Student: The target is an OmpA-like domain-containing protein from Cyanophyceae: MAKKIEENFNKYDIDTVVVVGQTDGQSVGNRVSNLDKTLEKSATGNLPISKLTPGSNADLGLIRALAVVKELQRIFADNNPVETLDAQKSFRAYSAGQLTLPNGTFAEPNPKPDAQRRRIEIRFTKTRKTITAE

The starting nanobody, numbered sequentially along its chain, is: QVQLVESGGGLVQAGGSLRLSCAASGITSYLYNMAWYRQDPGKQRALVARISFLDYTKYDDSVKGRFTISRDNAKNTVHLQMNSLKPEDTAVYYCNAEDLLTGEQYWGQGTQVTVSS

Folding the sequences together gives this model.
Amino acid sequence: MAKKIEENFNKYDIDTVVVVGQTDGQSVGNRVSNLDKTLEKSATGNLPISKLTPGSNADLGLIRALAVVKELQRIFADNNPVETLDAQKSFRAYSAGQLTLPNGTFAEPNPKPDAQRRRIEIRFTKTRKTITAE
Amino acid sequence: QVQLVESGGGLVQAGGSLRLSCAASGITSYLYNMAWYRQDPGKQRALVARISFLDYTKYDDSVKGRFTISRDNAKNTVHLQMNSLKPEDTAVYYCNAEDLLTGEQYWGQGTQVTVSS
């Protein structure tokens, strides 16, 4: 997969792999998020993913996406020291939480378990302009 | 209650082949890696081959070109095809699964591979 990712970067002029975590509508329960204090430590440091506690489906989606990004970074590093890709610049983790169905439309509230909605999407894209909203 | 059951070990002459298999049960997440490790007497377990949840593979340098790891997701099995076996490949081989969210690692019972001259 990391070799295929490099081939896609070279073939299609892509500079970014975006990982989006998605959930179904089940509540994460009464758990209290610790992400305000832990997320960056896990993303850029040595704090294991297992120490992150979601307080919402948005949090859960992000934790899943981050786990995938960290594994992709490990796979990429294992294959070779490729100087053309910066792992921090080449991989991004996002969460869609329980917002979308597999077909891309907004989901209505539905607390029933749904394995098809519990998924990771991997997208290959080019860096775009960032517009900061206030 | 994840369980890993290895099979396919045994005694084989140098130059021969073996195919190790590992049947996994109780794995409910798709975010897991599987691997084969070996253990020599008095030593720590060492990675032989790993296959990621995205089917990317990594091999120890000593087995590259001779061993192939593969996974059948429909059967929840992982295999290690061991070709051109050498006496140095003699060890106990363990199947491993790693859950990427919890960090939990699961191990099989181990299977003996013995390669005679």

Tutor: Every structure and outcome here comes from computation, and none has been confirmed by experiment.

Student: True or false: Y56->L, in CDR2, is predicted to cost the binder some binding.

Tutor: False; predicted binding is retained. Y56 lies against the target's I75 and N79 and hydrogen-bonds to N79. Leucine keeps only I75, and the binder's L54 loses the target's L72. The N79 bond therefore seems dispensable. With no gain, the starting design remains the parent, on which the next mutation is made.

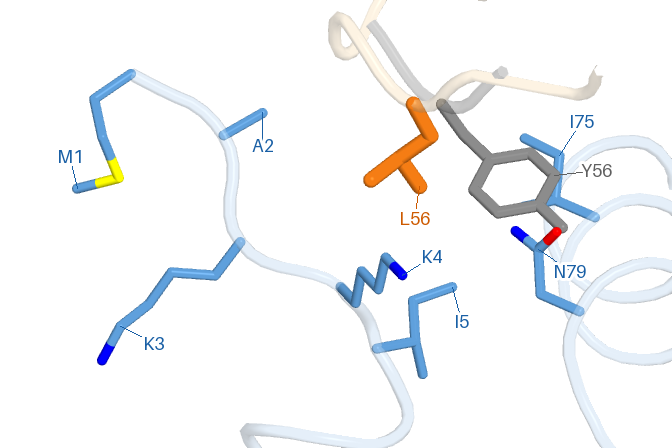
Y56->L near the target's I75 and N79, with the old side chain gray, the new one orange and target residues blue. Only one of the repeated predictions is pictured each time, with dashes for its possible hydrogen bonds; a bond that most other predictions lack is treated as absent in the text.

Student: What happens to predicted affinity when L54->V is introduced into CDR2?

Tutor: It holds steady, so the parent stays. Leucine reaches the target's M1, L72 and I122, while the shorter valine reaches only M1. Those extra hydrophobic contacts apparently add little.

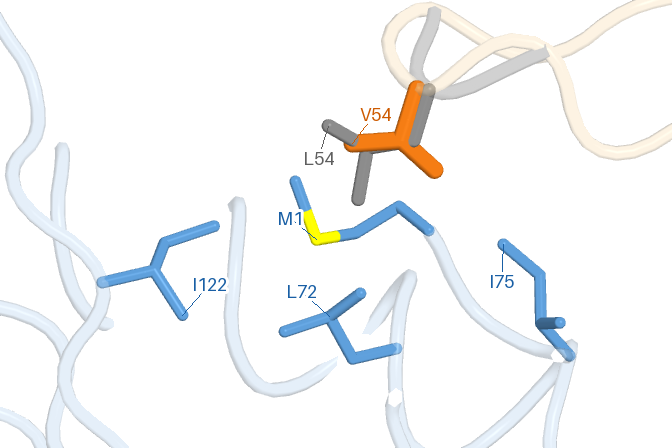
L54->V with the target's M1, L72, I75 and I122.

Student: Is the S52->K variant, also in CDR2, expected to bind more tightly than the parent?

Tutor: No, far less tightly, and it is dropped. Serine only grazes the target's E71 and I75. With lysine, no reliable bound arrangement emerges. A long, charged side chain may be hard to accommodate beside the target's I75 and R74, even with E71 nearby.

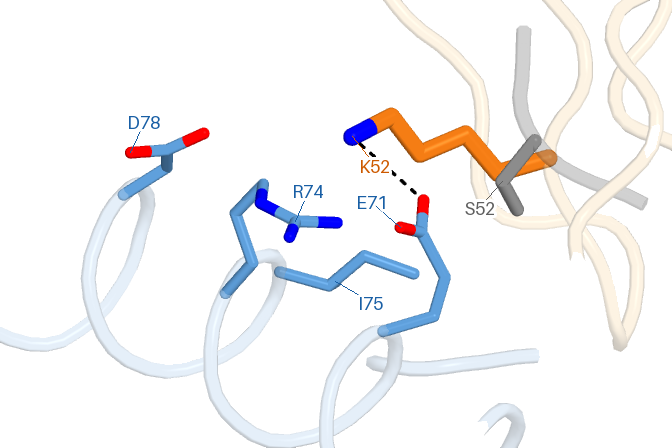
S52->K with the target's E71, R74, I75 and D78.

Student: True or false: S52->Y, together with L100->N and T102->N in CDR3, would weaken modelled binding.

Tutor: True, and by a lot, so none is kept. In the parent, L100 rests on the target's E71 and T102 brushes the target's S50. The variant has no dependable placement. A bulky ring at 52 or lost packing at 100 could be responsible, but this trial cannot separate the mutations.

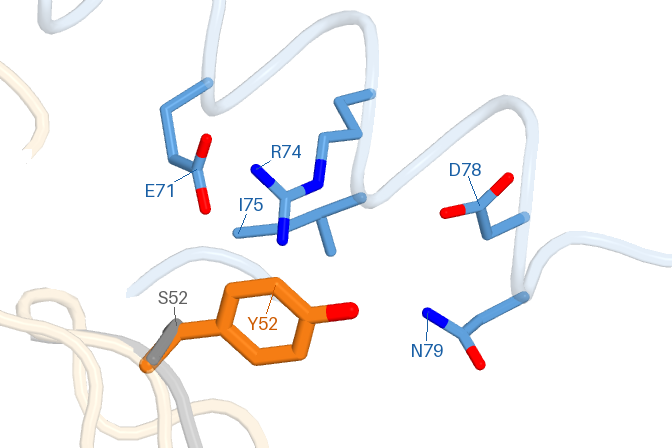
S52->Y with the target's E71, R74, I75, D78 and N79.

Student: What does the combination of S52->M, T102->S and G103->E do to predicted affinity?

Tutor: It stays about level, and the parent is unchanged. Methionine settles against the target's I75, so length alone probably does not explain the lysine result. S102, like threonine, just brushes the target's S50. Glycine 103 hardly meets the target, whereas glutamate contacts P48 and hydrogen-bonds to the side chain and backbone of S50. Meanwhile, the binder's F53 loses the target's E71. Gains and losses may cancel.

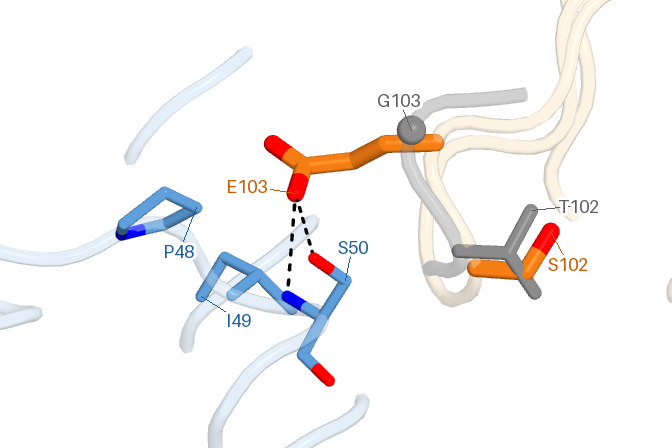
G103->E and T102->S with the target's P48, I49 and S50.

Student: Does F53->Y, in CDR2, give tighter computed binding than the parent?

Tutor: No, about the same, and it is not kept. Phenylalanine covers the target's V68 and E71, tyrosine only V68. Elsewhere, the binder's Y30 gains contact with the target's R64, and L54 forms a backbone hydrogen bond with the target's A2. The added hydroxyl seems to reshuffle contacts without net benefit.

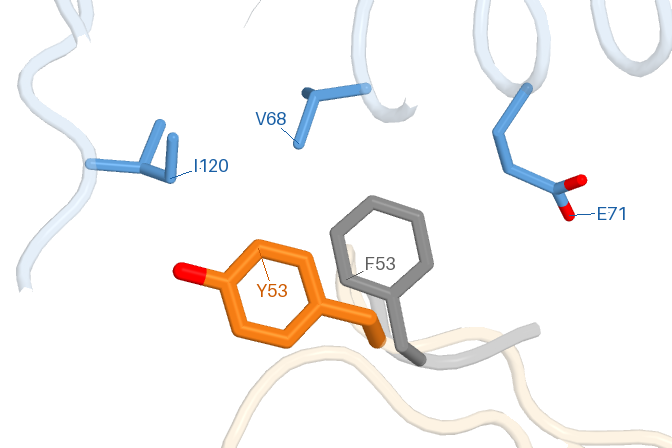
F53->Y with the target's V68, E71 and I120.

Student: True or false: R50->D, in the binder's CDR2, would reduce predicted binding.

Tutor: True; the predicted loss is large, and the parent stays. R50 sits close to the target's R74, so reversing its charge looks attractive, yet the variant finds no convincing pose. The contacts do not explain this. Arginine may support the binder's own structure, or aspartate may be repelled by the target's D78.

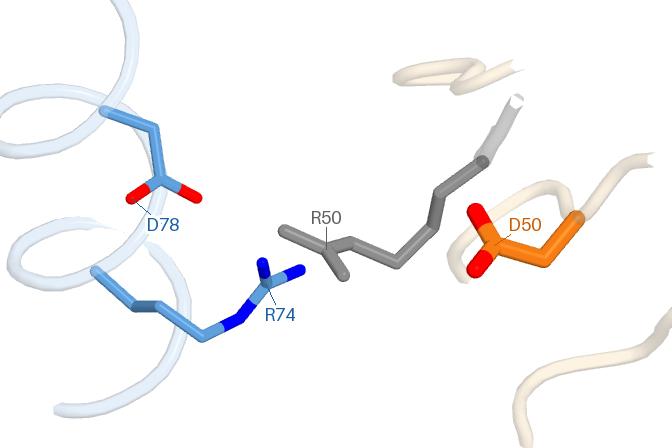
R50->D with the target's R74 and D78.

Student: How does modelled affinity respond to N33->E in CDR1, with F53->Y and L101->T?

Tutor: It falls steeply, with no trustworthy pose, and the set is discarded. In the parent, N33 hydrogen-bonds to the target's E71, while L101 lies on the target's R64 and bonds backbone to backbone with the target's S50. F53->Y was tolerated alone, so suspicion falls on the others: glutamate could repel E71, and threonine offers less hydrophobic surface.

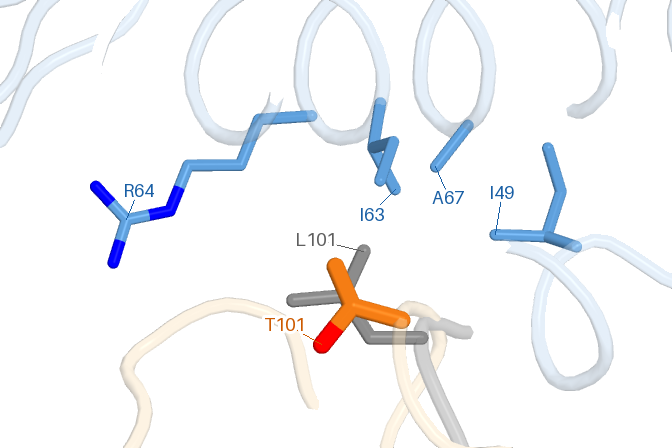
L101->T with the target's I49, I63, R64 and A67.

Student: Would a variant with R50->N, F53->P and G103->Q be expected to bind more tightly than the parent?

Tutor: No, much less tightly, so it is dropped too. Again there is no reliable complex to inspect. Proline removes the ring that covers the target's V68 and E71 and may distort CDR2. The binder also loses R50 again, but no single mutation can be blamed.

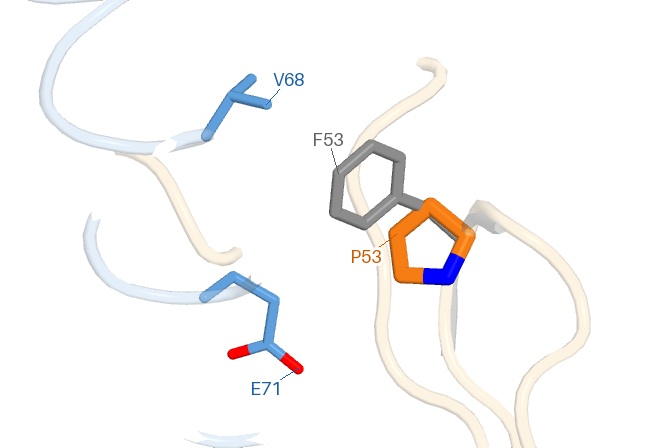
F53->P with the target's V68 and E71, the variant overlaid on the earlier design's pose.

Student: True or false: G103->E on its own would cost predicted binding.

Tutor: False; it gains predicted binding and becomes the parent. Where glycine barely reached the target's S50, glutamate lies along P48, I49 and S50, hydrogen-bonding to the I49 and S50 backbone and the S50 side chain. Its carboxylate probably anchors CDR3 there. The accompanying mutations at 52 and 102 may have masked this benefit earlier.

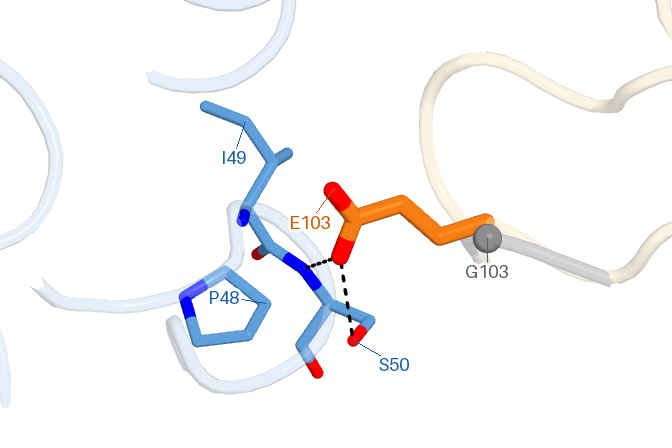
G103->E with the target's P48, I49 and S50.

Student: What happens to computed affinity with Y30->D in CDR1?

Tutor: It rises, and this variant, still carrying E103, is the new parent. Tyrosine was leaning on the target's R119 and I120. Aspartate trades that for a salt bridge with the target's R64, which suggests that this arginine-rich patch rewards negative charge.

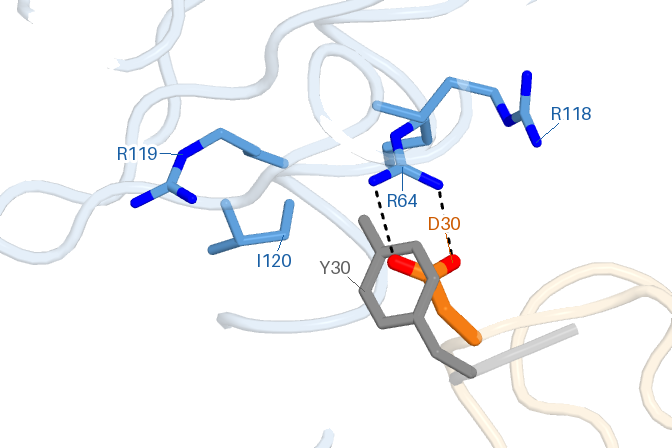
Y30->D with the target's R64, R118, R119 and I120.

Student: Is the D30->W variant predicted to bind more tightly than this parent?

Tutor: No, less tightly, so D30 stays. Tryptophan spreads over the target's R118, R119 and I120 but gives up the salt bridge to R64. Both aromatic residues trail aspartate here, so charge pairing seems to matter more than covered surface.

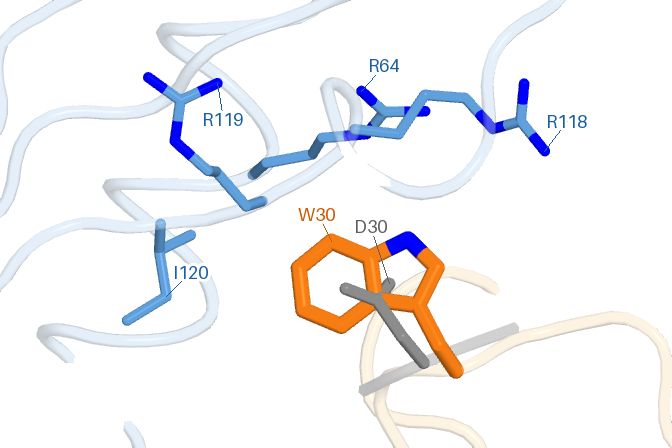
D30->W with the target's R64, R118, R119 and I120.

Student: True or false: L31->R in CDR1, with Y56->F and L101->F, would weaken predicted binding.

Tutor: True, severely, and none carries forward. L31 rests on the target's R64 and V68, whereas arginine finds no stable partner, and D30's salt bridge disappears. F56 keeps the target's A2 and I75 and adds M1 and I5, but loses the N79 bond. F101 retains the target's R64 and adds A67, but loses I63 and the backbone bond to S50. New contacts from L100 to the target's A67 and V68 do not compensate. Positive charge beside R64 is a plausible cause, though it is not isolated.

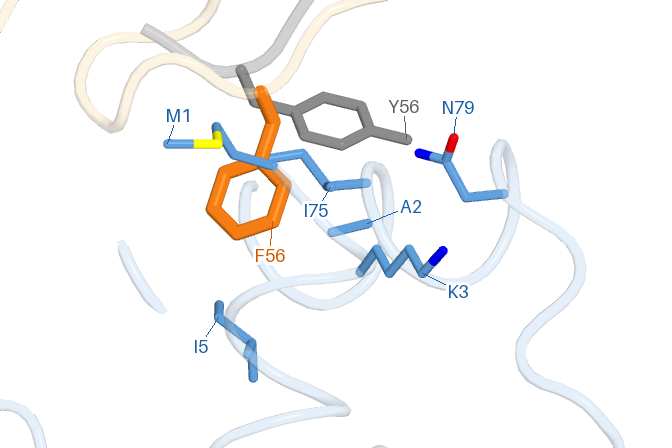
Y56->F with the target's M1, A2, I5, I75 and N79.

Student: What is the predicted effect on affinity of S29->D in CDR1, F53->I and Q105->N in CDR3?

Tutor: Affinity rises, and all three pass into the parent. Serine 29 had no steady partner, while aspartate forms a salt bridge with the target's R64. Isoleucine keeps the target's V68 and E71 and also reaches L72. Neither residue at 105 makes a lasting contact. The binder's S52 now hydrogen-bonds to E71, and Y56 shifts from the target's N79 toward I5 and F76, although L31 loses V68. Charge pairing and repacking may both help, but the credit cannot be divided.

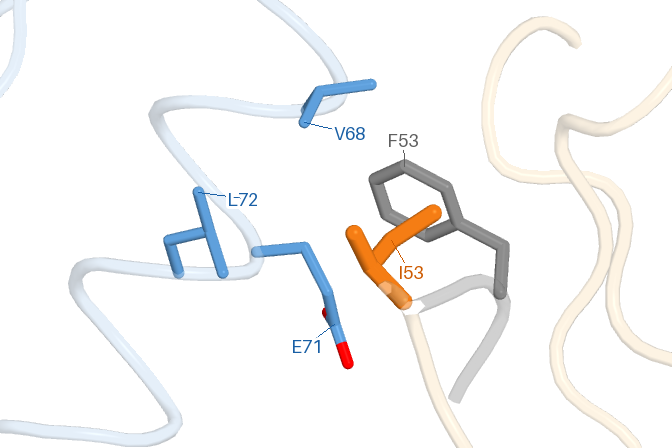
F53->I with the target's V68, E71 and L72, the old binder overlaid on the new pose.

Student: Does D29->E make modelled binding tighter than the parent's?

Tutor: No, it is about as tight, so D29 stays. The longer glutamate keeps the salt bridge to the target's R64 and adds one to R118, without clear benefit. Either acid seems to serve.

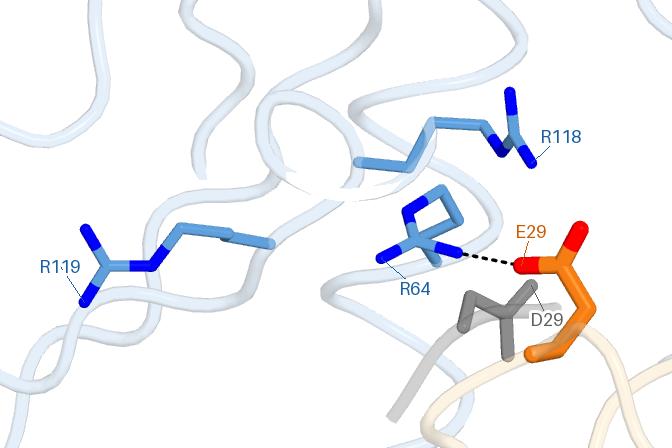
D29->E with the target's R64, R118 and R119.

Student: Which design comes out best overall?

Tutor: The one carrying S29->D, Y30->D, F53->I, G103->E and Q105->N. It is predicted to bind far better than the start, with a confidently modelled interface.

Its sequence is: QVQLVESGGGLVQAGGSLRLSCAASGITDDLYNMAWYRQDPGKQRALVARISILDYTKYDDSVKGRFTISRDNAKNTVHLQMNSLKPEDTAVYYCNAEDLLTEENYWGQGTQVTVSS

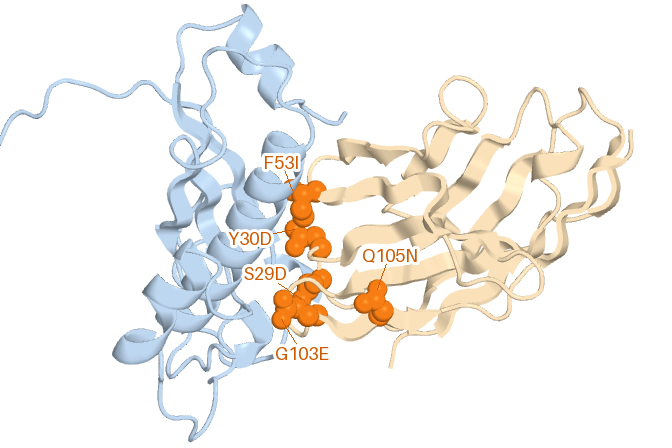
The final complex, with the target pale blue, the binder pale orange and side chains that differ from the start as orange spheres.

Student: What does this target want from a binder?

Tutor: The predictions favor an acid at binder position 30, facing the target's R64, and glutamate at 103, hydrogen-bonding to the target's S50 loop. Each helped on its own. An acid at 29 fits too, though its evidence is shared with other mutations.

Hydrophobic side chains fill out the modelled interface: L31 and L101 on the target's R64, I53 on V68 and L72, L100 on E71, and Y56 among I5, I75 and F76. Positions 54 and 56 tolerated smaller hydrophobic residues in the starting design. The binder's N33 and S52 offer small hydrogen-bonding groups to the target's E71, and K58 pairs with the target's D78.

The predictions argue against lysine at 52, aspartate in place of the binder's R50 and aromatics at 30. Arginine at 31, glutamate at 33, tyrosine at 52, proline at 53 and replacements for L100 or L101 are also suspect, but only from combined mutations.